# Mutating an antibody Fv against a Parcubacteria HTH arsR-type protein

The target is an HTH arsR-type domain-containing protein from the Parcubacteria group.

Target sequence: MRFDSPEADLIFTALGNKTRRRILQRLSQKPARSISELARAFGISNTAASNQIKILEQAELVIRSQRGKYNHVILAPERTLEILLAIASQFS

Starting Fv, numbered sequentially along each chain: VH: DVQLKQSGPGLVQPSQSLSITCTVSGFSGTSYYDHWVRQSPGKGLEWLGVIFSTGVTNYNAAFISRLTISKDNSKSQVFFKMNSLQANDTGIYYCGRKDYRGGMSYWGQGTSVTVSS VL: DIQMTQTTSSLSASLGDRVTISCRASQDINLVLNWYQQKPDGTVKLLIYYAANLQSGVPSRFSGSGSGTDYSLTISNLEQEDIATYFCQQLFSRLRTFGGGTKLEIK

All structures and effects here come from comparing computed models of the interface, and none is measured.

## Round 1

The mutations are heavy-chain p.Val56Gln + light-chain p.Leu31Lys + light-chain p.Arg96Tyr. Val56 rests on target Leu85 and Ala86, Leu31 lies against target Pro31, Arg67 and Ile74, and Arg96 forms a salt bridge with target Glu78.

The set is predicted to destabilize the complex severely and is dropped. No reliable pose emerges. Lysine beside Arg67 could be repelled, but the three effects cannot be separated.

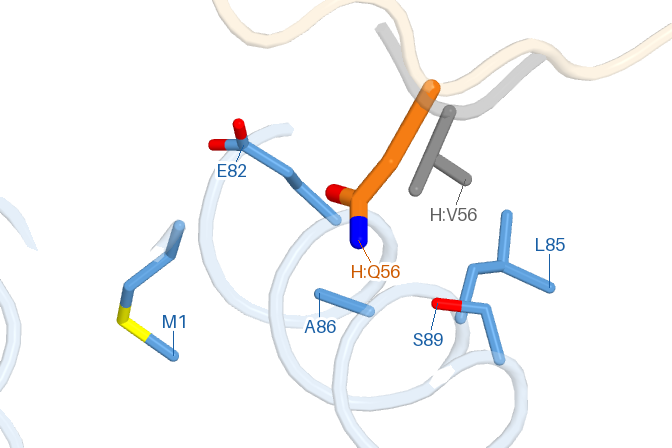
Heavy-chain p.Val56Gln, overlaid on the earlier pose near target Leu85 and Ala86, with the old side chain gray, the new one orange and target residues blue. Each close-up shows one of several predicted models, with close polar atoms joined by dashes; the text counts only contacts that most of the models share.

## Round 2

Next comes light-chain p.Asn30Leu + p.Tyr50Asn. Asn30 in CDR-L1 hydrogen-bonds to the target's Gln29 backbone and touches its Pro31, while Tyr50 in CDR-L2 covers target Ile63.

Destabilization is predicted, so the starting design stays. The variant's placement is uncertain, though leucine's lack of a polar group and asparagine's smaller surface are both plausible costs.

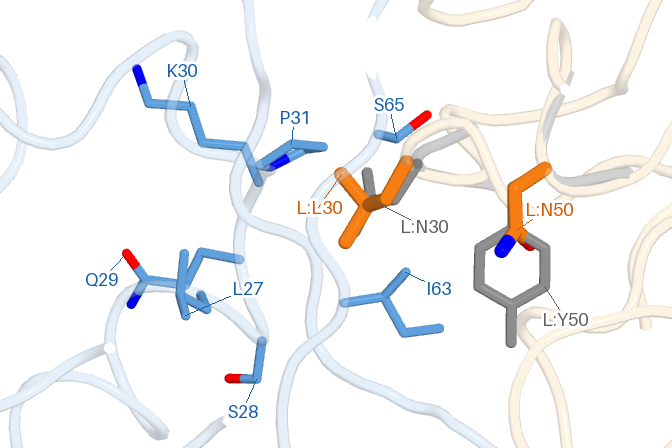
Light-chain p.Asn30Leu + p.Tyr50Asn with target Gln29, Pro31 and Ile63.

## Round 3

Heavy-chain p.Ser53Asn + p.Val56Leu alters CDR-H2, where Ser53 hydrogen-bonds to target Glu82 and Val56 meets target Leu85 and Ala86.

The pair is predicted to destabilize the complex and is set aside. Both replacements are larger and might crowd the target helix, but there is no dependable pose to check.

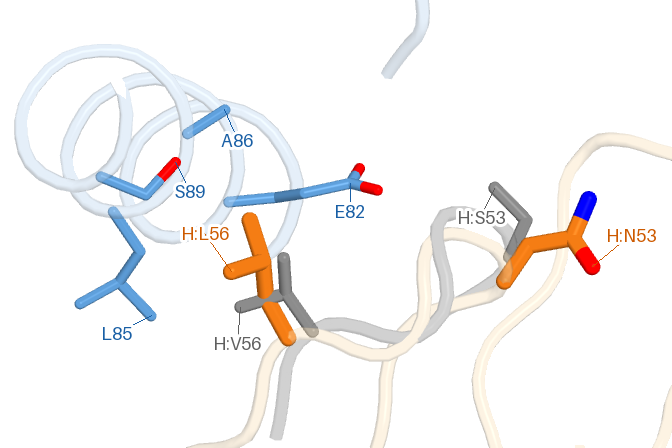
Heavy-chain p.Ser53Asn + p.Val56Leu beside target Glu82, Leu85 and Ala86.

## Round 4

Light-chain p.Tyr50Arg replaces the ring lying against target Ile63.

A less stable complex is predicted, and tyrosine stays. The model cannot place this variant with confidence. An aromatic face probably suits the nonpolar Ile63 better than a flexible, charged side chain does.

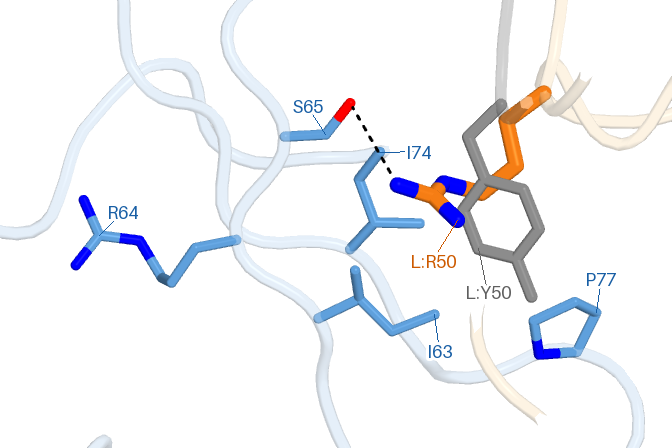
Light-chain p.Tyr50Arg near target Ile63, Ile74 and Pro77.

## Round 5

This round combines heavy-chain p.Phe52Leu + light-chain p.Arg96Tyr. Phe52 presses against target Leu81 and Glu82, and Arg96 pairs with target Glu78.

Together they are predicted to destabilize the complex, and neither is kept. Leucine offers less surface than phenylalanine, but with two changes and no settled pose the cause remains open.

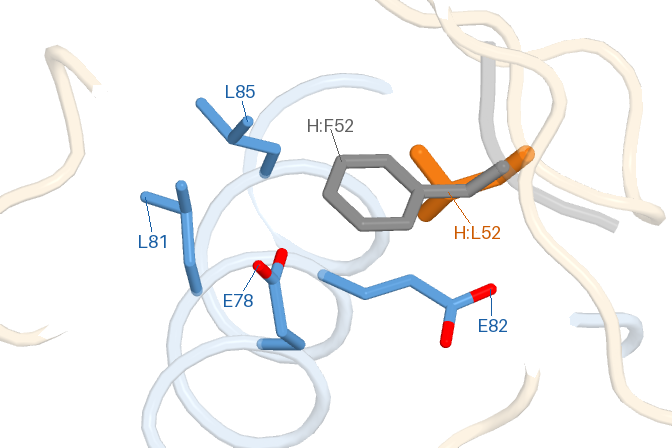
Heavy-chain p.Phe52Leu, overlaid on the earlier pose by target Leu81 and Glu82.

## Round 6

Heavy-chain p.Arg101Gln changes a CDR-H3 residue that hydrogen-bonds to the backbone of target Glu57.

The mutation is predicted to stabilize the complex and enters the working design. Gln101 only grazes target Glu57, Glu60, Val62 and Ile63. Elsewhere, heavy-chain Ser31 gains a hydrogen bond to target Arg79, and heavy-chain Thr54 adds packing and a backbone hydrogen bond to target Glu82. The benefit may therefore come from the neighboring loops settling differently.

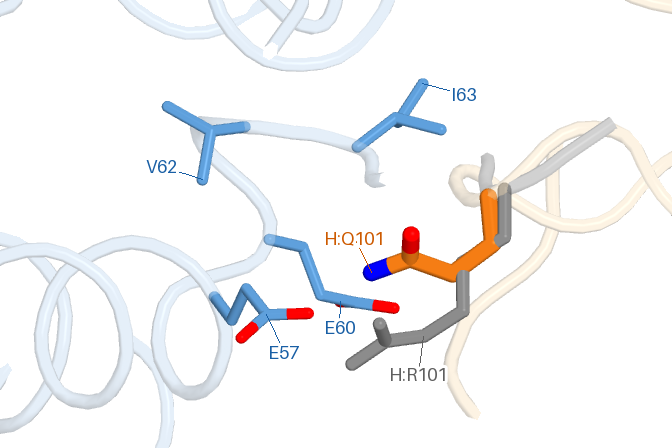
Heavy-chain p.Arg101Gln with target Glu57, Glu60, Val62 and Ile63.

## Round 7

The mutations are heavy-chain p.Ser53Ala + light-chain p.Leu31Glu. Ser53 bonds to target Glu82 through both side chain and backbone, and Leu31 touches target Pro31, Arg67, His72 and Ile74.

Stabilization is predicted, and both are carried forward. Ala53 retains the backbone bond. Glu31 still packs against Pro31 and Ile74, while adding a salt bridge to Arg67 and a hydrogen bond to His72. An acid suited to this partly basic patch is the likely explanation, although neither mutation is tested alone.

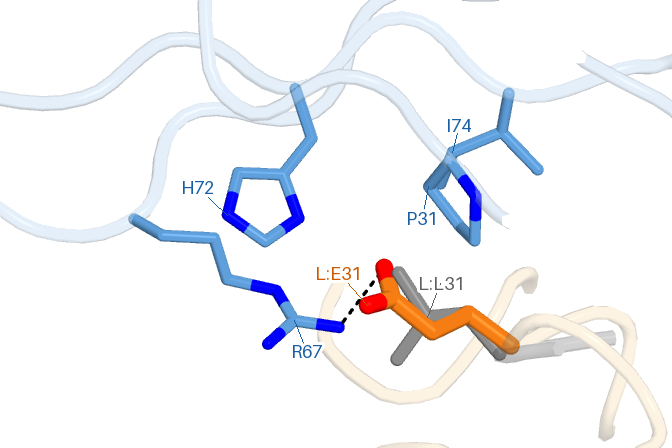
Light-chain p.Leu31Glu among target Pro31, Arg67, His72 and Ile74.

## Round 8

Heavy-chain p.Thr54Pro + light-chain p.Ala52Thr follows. Thr54 touches target Met1 and Glu82, holding the latter with backbone and side-chain hydrogen bonds. Ala52 sits against target Arg67.

The complex is predicted to be strongly destabilized, so the round 7 design stands. Thr52 adds hydrogen bonds to target Ser65 and the Gln66 backbone, but Pro54 keeps only Met1. Heavy-chain Ala53 and Tyr33 also lose their bonds to target Glu82 and Glu78, respectively. Proline has neither a hydroxyl nor a backbone NH, which probably undoes the grip on Glu82.

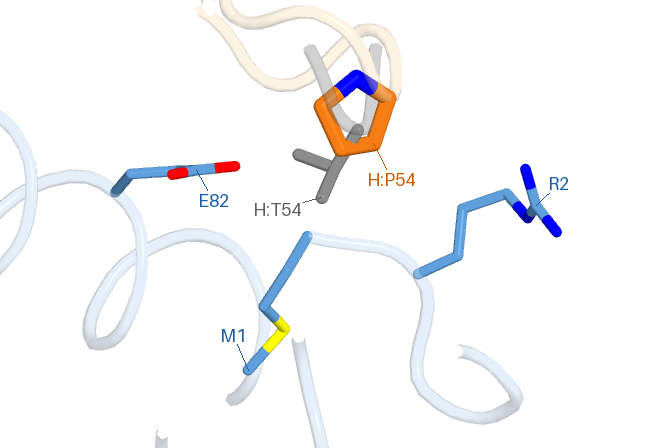
Heavy-chain p.Thr54Pro near target Met1 and Glu82.

## Round 9

Light-chain p.Leu95Thr + p.Arg96Tyr changes CDR-L3. Leu95 has no consistent target contact, and Arg96 makes its salt bridge with target Glu78.

This pair is predicted to stabilize the complex and joins the working design. Thr95 stays off the target, while Tyr96 packs against Glu78. Heavy-chain His35 now hydrogen-bonds to Glu78, and heavy-chain Tyr33 moves its hydrogen bond from there to target Glu82. On the heavy chain, Ser31 lets go of target Glu60 and Phe52 of target Leu81.

The rearrangement around the two glutamates may outweigh the lost salt bridge. Tyr96 also appears in rounds 1 and 5, so its effect seems to depend on the accompanying residues.

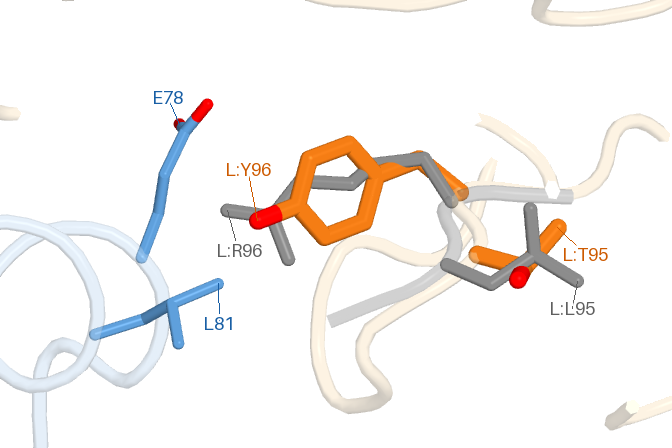
Light-chain p.Leu95Thr + p.Arg96Tyr with target Glu78 and Leu81.

## Round 10

In heavy-chain p.Tyr33Ile + p.Lys98Tyr, both positions face target Glu78. Tyr33 packs against it and against target Glu82, to which it also hydrogen-bonds. Lys98 forms a salt bridge with Glu78.

Heavy destabilization is predicted, and the pair is discarded. No trustworthy pose results. Removing a hydroxyl and a positive charge together probably leaves the glutamates short of partners.

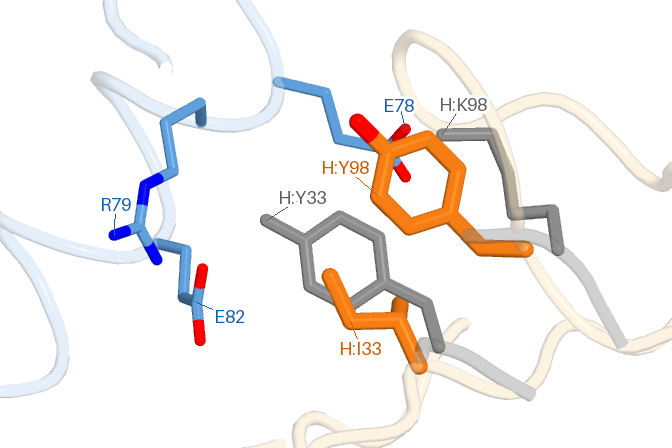
Heavy-chain p.Tyr33Ile + p.Lys98Tyr, overlaid on the earlier pose at target Glu78 and Glu82.

## Round 11

Heavy-chain p.Val50Lys + p.Ala53Lys puts two positive charges in CDR-H2. Val50 only brushes target Glu78, and Ala53 is now in marginal contact with target Glu82.

The pair is predicted to destabilize the complex greatly and is not kept. Neither lysine forms a salt bridge: Lys50 grazes target Leu81, and Lys53 target Met1. Heavy-chain Tyr33 shifts its hydrogen bond back from Glu82 to Glu78, and heavy-chain His35 releases Glu78. Despite a few new contacts, the long side chains seem to disturb the existing network without finding an acid.

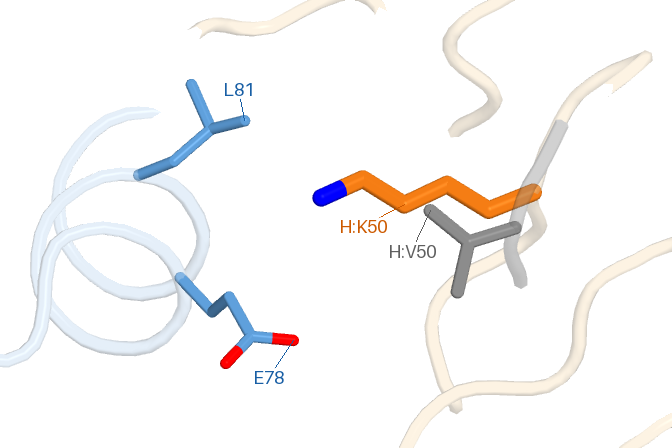
Heavy-chain p.Val50Lys near target Glu78 and Leu81.

## Round 12

Here the mutations are heavy-chain p.Lys98Leu + light-chain p.Tyr96Arg. Lys98 is ion-paired with target Glu78, and Tyr96 lies against the same residue.

The prediction is a far less stable complex, leaving the round 9 design in place. Arg96 recovers its salt bridge, but Leu98 makes no lasting contact. On the heavy chain, Thr54 regains its bonds to target Glu82, while Tyr33 loses that residue and His35 loses Glu78. A charge supplied from the light chain apparently cannot replace the arrangement of Lys98 and Tyr96.

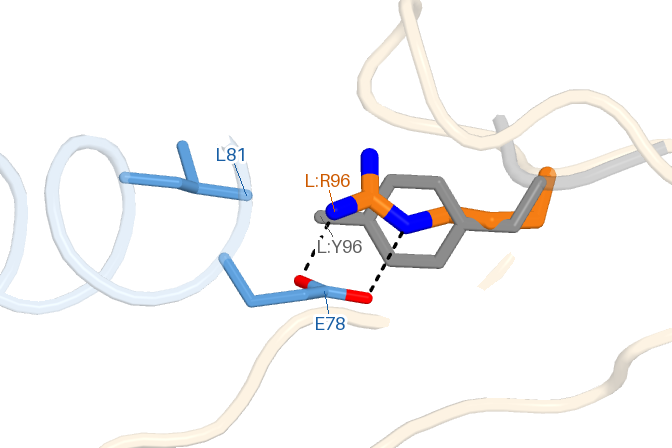
Light-chain p.Tyr96Arg with target Glu78 and Leu81.

## Round 13

The next pair is heavy-chain p.Tyr100Gln + light-chain p.Asn30Asp. Tyr100 hydrogen-bonds to target Glu7 and leans on target Glu60 and Arg79. Asn30 bonds to the backbone of target Ser28 and Gln29 and touches target Pro31.

These are predicted to destabilize the complex sharply, and both are dropped. The pose is unresolved. Glutamine lacks the broad ring, and aspartate cannot donate hydrogen bonds to backbone carbonyls, so either could contribute.

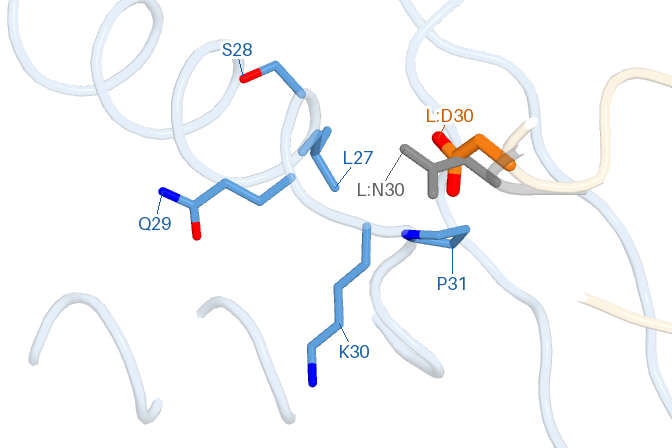
Light-chain p.Asn30Asp beside target Ser28, Gln29 and Pro31.

## Round 14

Light-chain p.Val32Ser changes a CDR-L1 residue that rests on target Pro77.

Serine is predicted to destabilize the complex, so valine remains. Ser32 merely skims target Ile74, Leu75 and Pro77. Heavy-chain Phe52 loses contact with target Glu78, and light-chain Tyr49 with target Ile63. A hydroxyl without a partner may be poorly suited to this nonpolar spot.

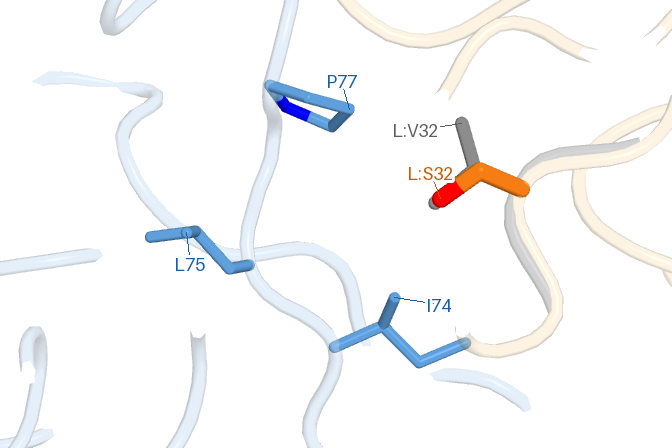
Light-chain p.Val32Ser near target Ile74, Leu75 and Pro77.

## Round 15

Light-chain p.Phe92Pro replaces a CDR-L3 residue in faint contact with target Ser28 and Pro77.

A large destabilization is predicted, and the mutation is rejected. Pro92 still brushes Pro77, but heavy-chain Phe52, Asn58 and Tyr100 lose their packing on target Glu78, Leu81 and Arg79, respectively. Such distant losses suggest that proline distorts the loop and shifts how the Fv sits.

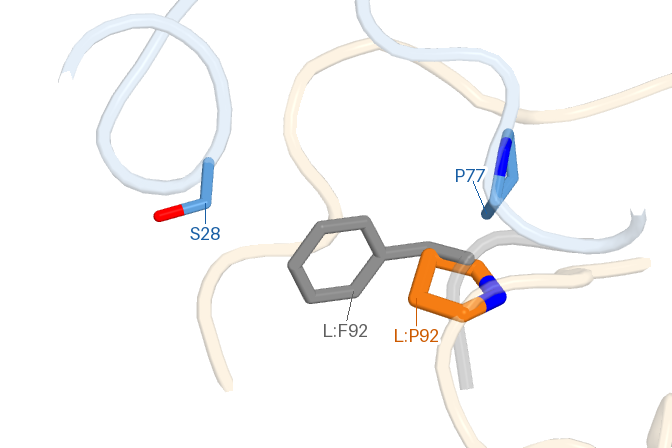
Light-chain p.Phe92Pro with target Ser28 and Pro77.

## Round 16

The mutations are heavy-chain p.Gln101Arg + light-chain p.Val32Ala + light-chain p.Phe92Leu. Gln101 now lies against target Ile63, Val32 rests on target Pro77, and Phe92 grazes target Ser28 and Pro77.

The combination is predicted to stabilize the complex and becomes the working design. Arg101 keeps the Ile63 contact, while Ala32 and Leu92 hardly reach Pro77. Heavy-chain Ala53 and Thr54 regain hydrogen bonds to target Glu82. Light-chain Asn30, Tyr49 and Asn53 give up contacts with target Gln29, Ile63 and Arg64, respectively.

Smaller nonpolar side chains may let the Fv settle toward Glu82, but no single mutation can be credited. The return of arginine suggests that the preference at heavy-chain 101 depends on context.

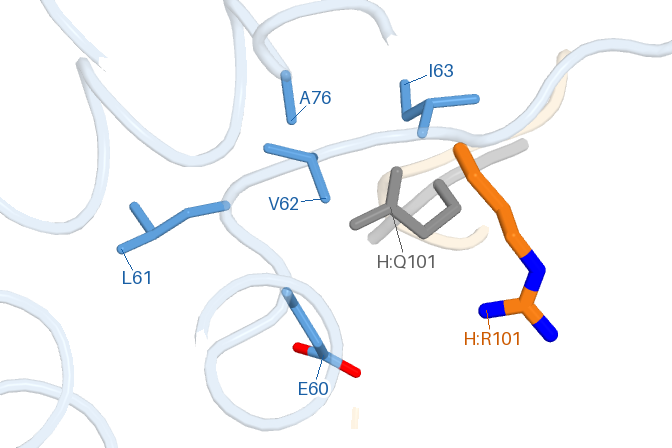
Heavy-chain p.Gln101Arg near target Glu60, Val62 and Ile63.

## The best design

The round 16 design is the best overall, with a confidently modelled interface and a complex predicted to be far more stable than the starting one. It carries heavy-chain p.Ser53Ala and light-chain p.Leu31Glu + p.Val32Ala + p.Phe92Leu + p.Leu95Thr + p.Arg96Tyr.

Final sequence: VH: DVQLKQSGPGLVQPSQSLSITCTVSGFSGTSYYDHWVRQSPGKGLEWLGVIFATGVTNYNAAFISRLTISKDNSKSQVFFKMNSLQANDTGIYYCGRKDYRGGMSYWGQGTSVTVSS VL: DIQMTQTTSSLSASLGDRVTISCRASQDINEALNWYQQKPDGTVKLLIYYAANLQSGVPSRFSGSGSGTDYSLTISNLEQEDIATYFCQQLLSRTYTFGGGTKLEIK

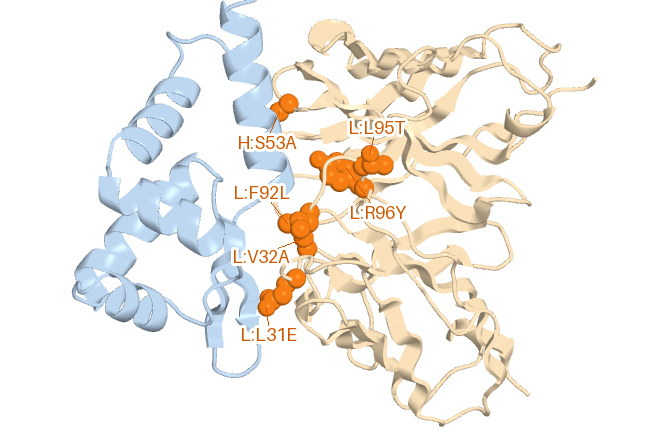
The whole final complex, with the target pale blue, the Fv pale orange and side chains that differ from the start as orange spheres.

## What this target wants from a binder

The predictions favor a network of hydrogen-bond donors and aromatic rings around target Glu78 and Glu82. Glu78 takes a salt bridge from heavy-chain Lys98, a hydrogen bond from heavy-chain His35 and packing from light-chain Tyr96. Glu82 takes hydrogen bonds from heavy-chain Tyr33, Thr54 and the Ala53 backbone. Heavy-chain Phe52 covers both glutamates, and heavy-chain Val56 supplies a compact nonpolar contact with target Leu85 and Ala86.

Beside this helix, the favored design has an acid at light-chain 31 for target Arg67 and His72, and an amide at light-chain 30 for the target's Ser28 backbone. Tyrosines at light-chain 50 and heavy-chain 100 cover target Ile63, while nonpolar residues at light-chain 32 and 92 border target Pro77.

The clearest things to avoid, each tested alone, are light-chain Arg50, Ser32 and Pro92. Combined mutations also argue against proline at heavy-chain 54, extra lysines in CDR-H2 and removing the charge at heavy-chain 98. A new salt bridge or hydrogen bond is not enough for a predicted gain when the network around the two glutamates is disrupted.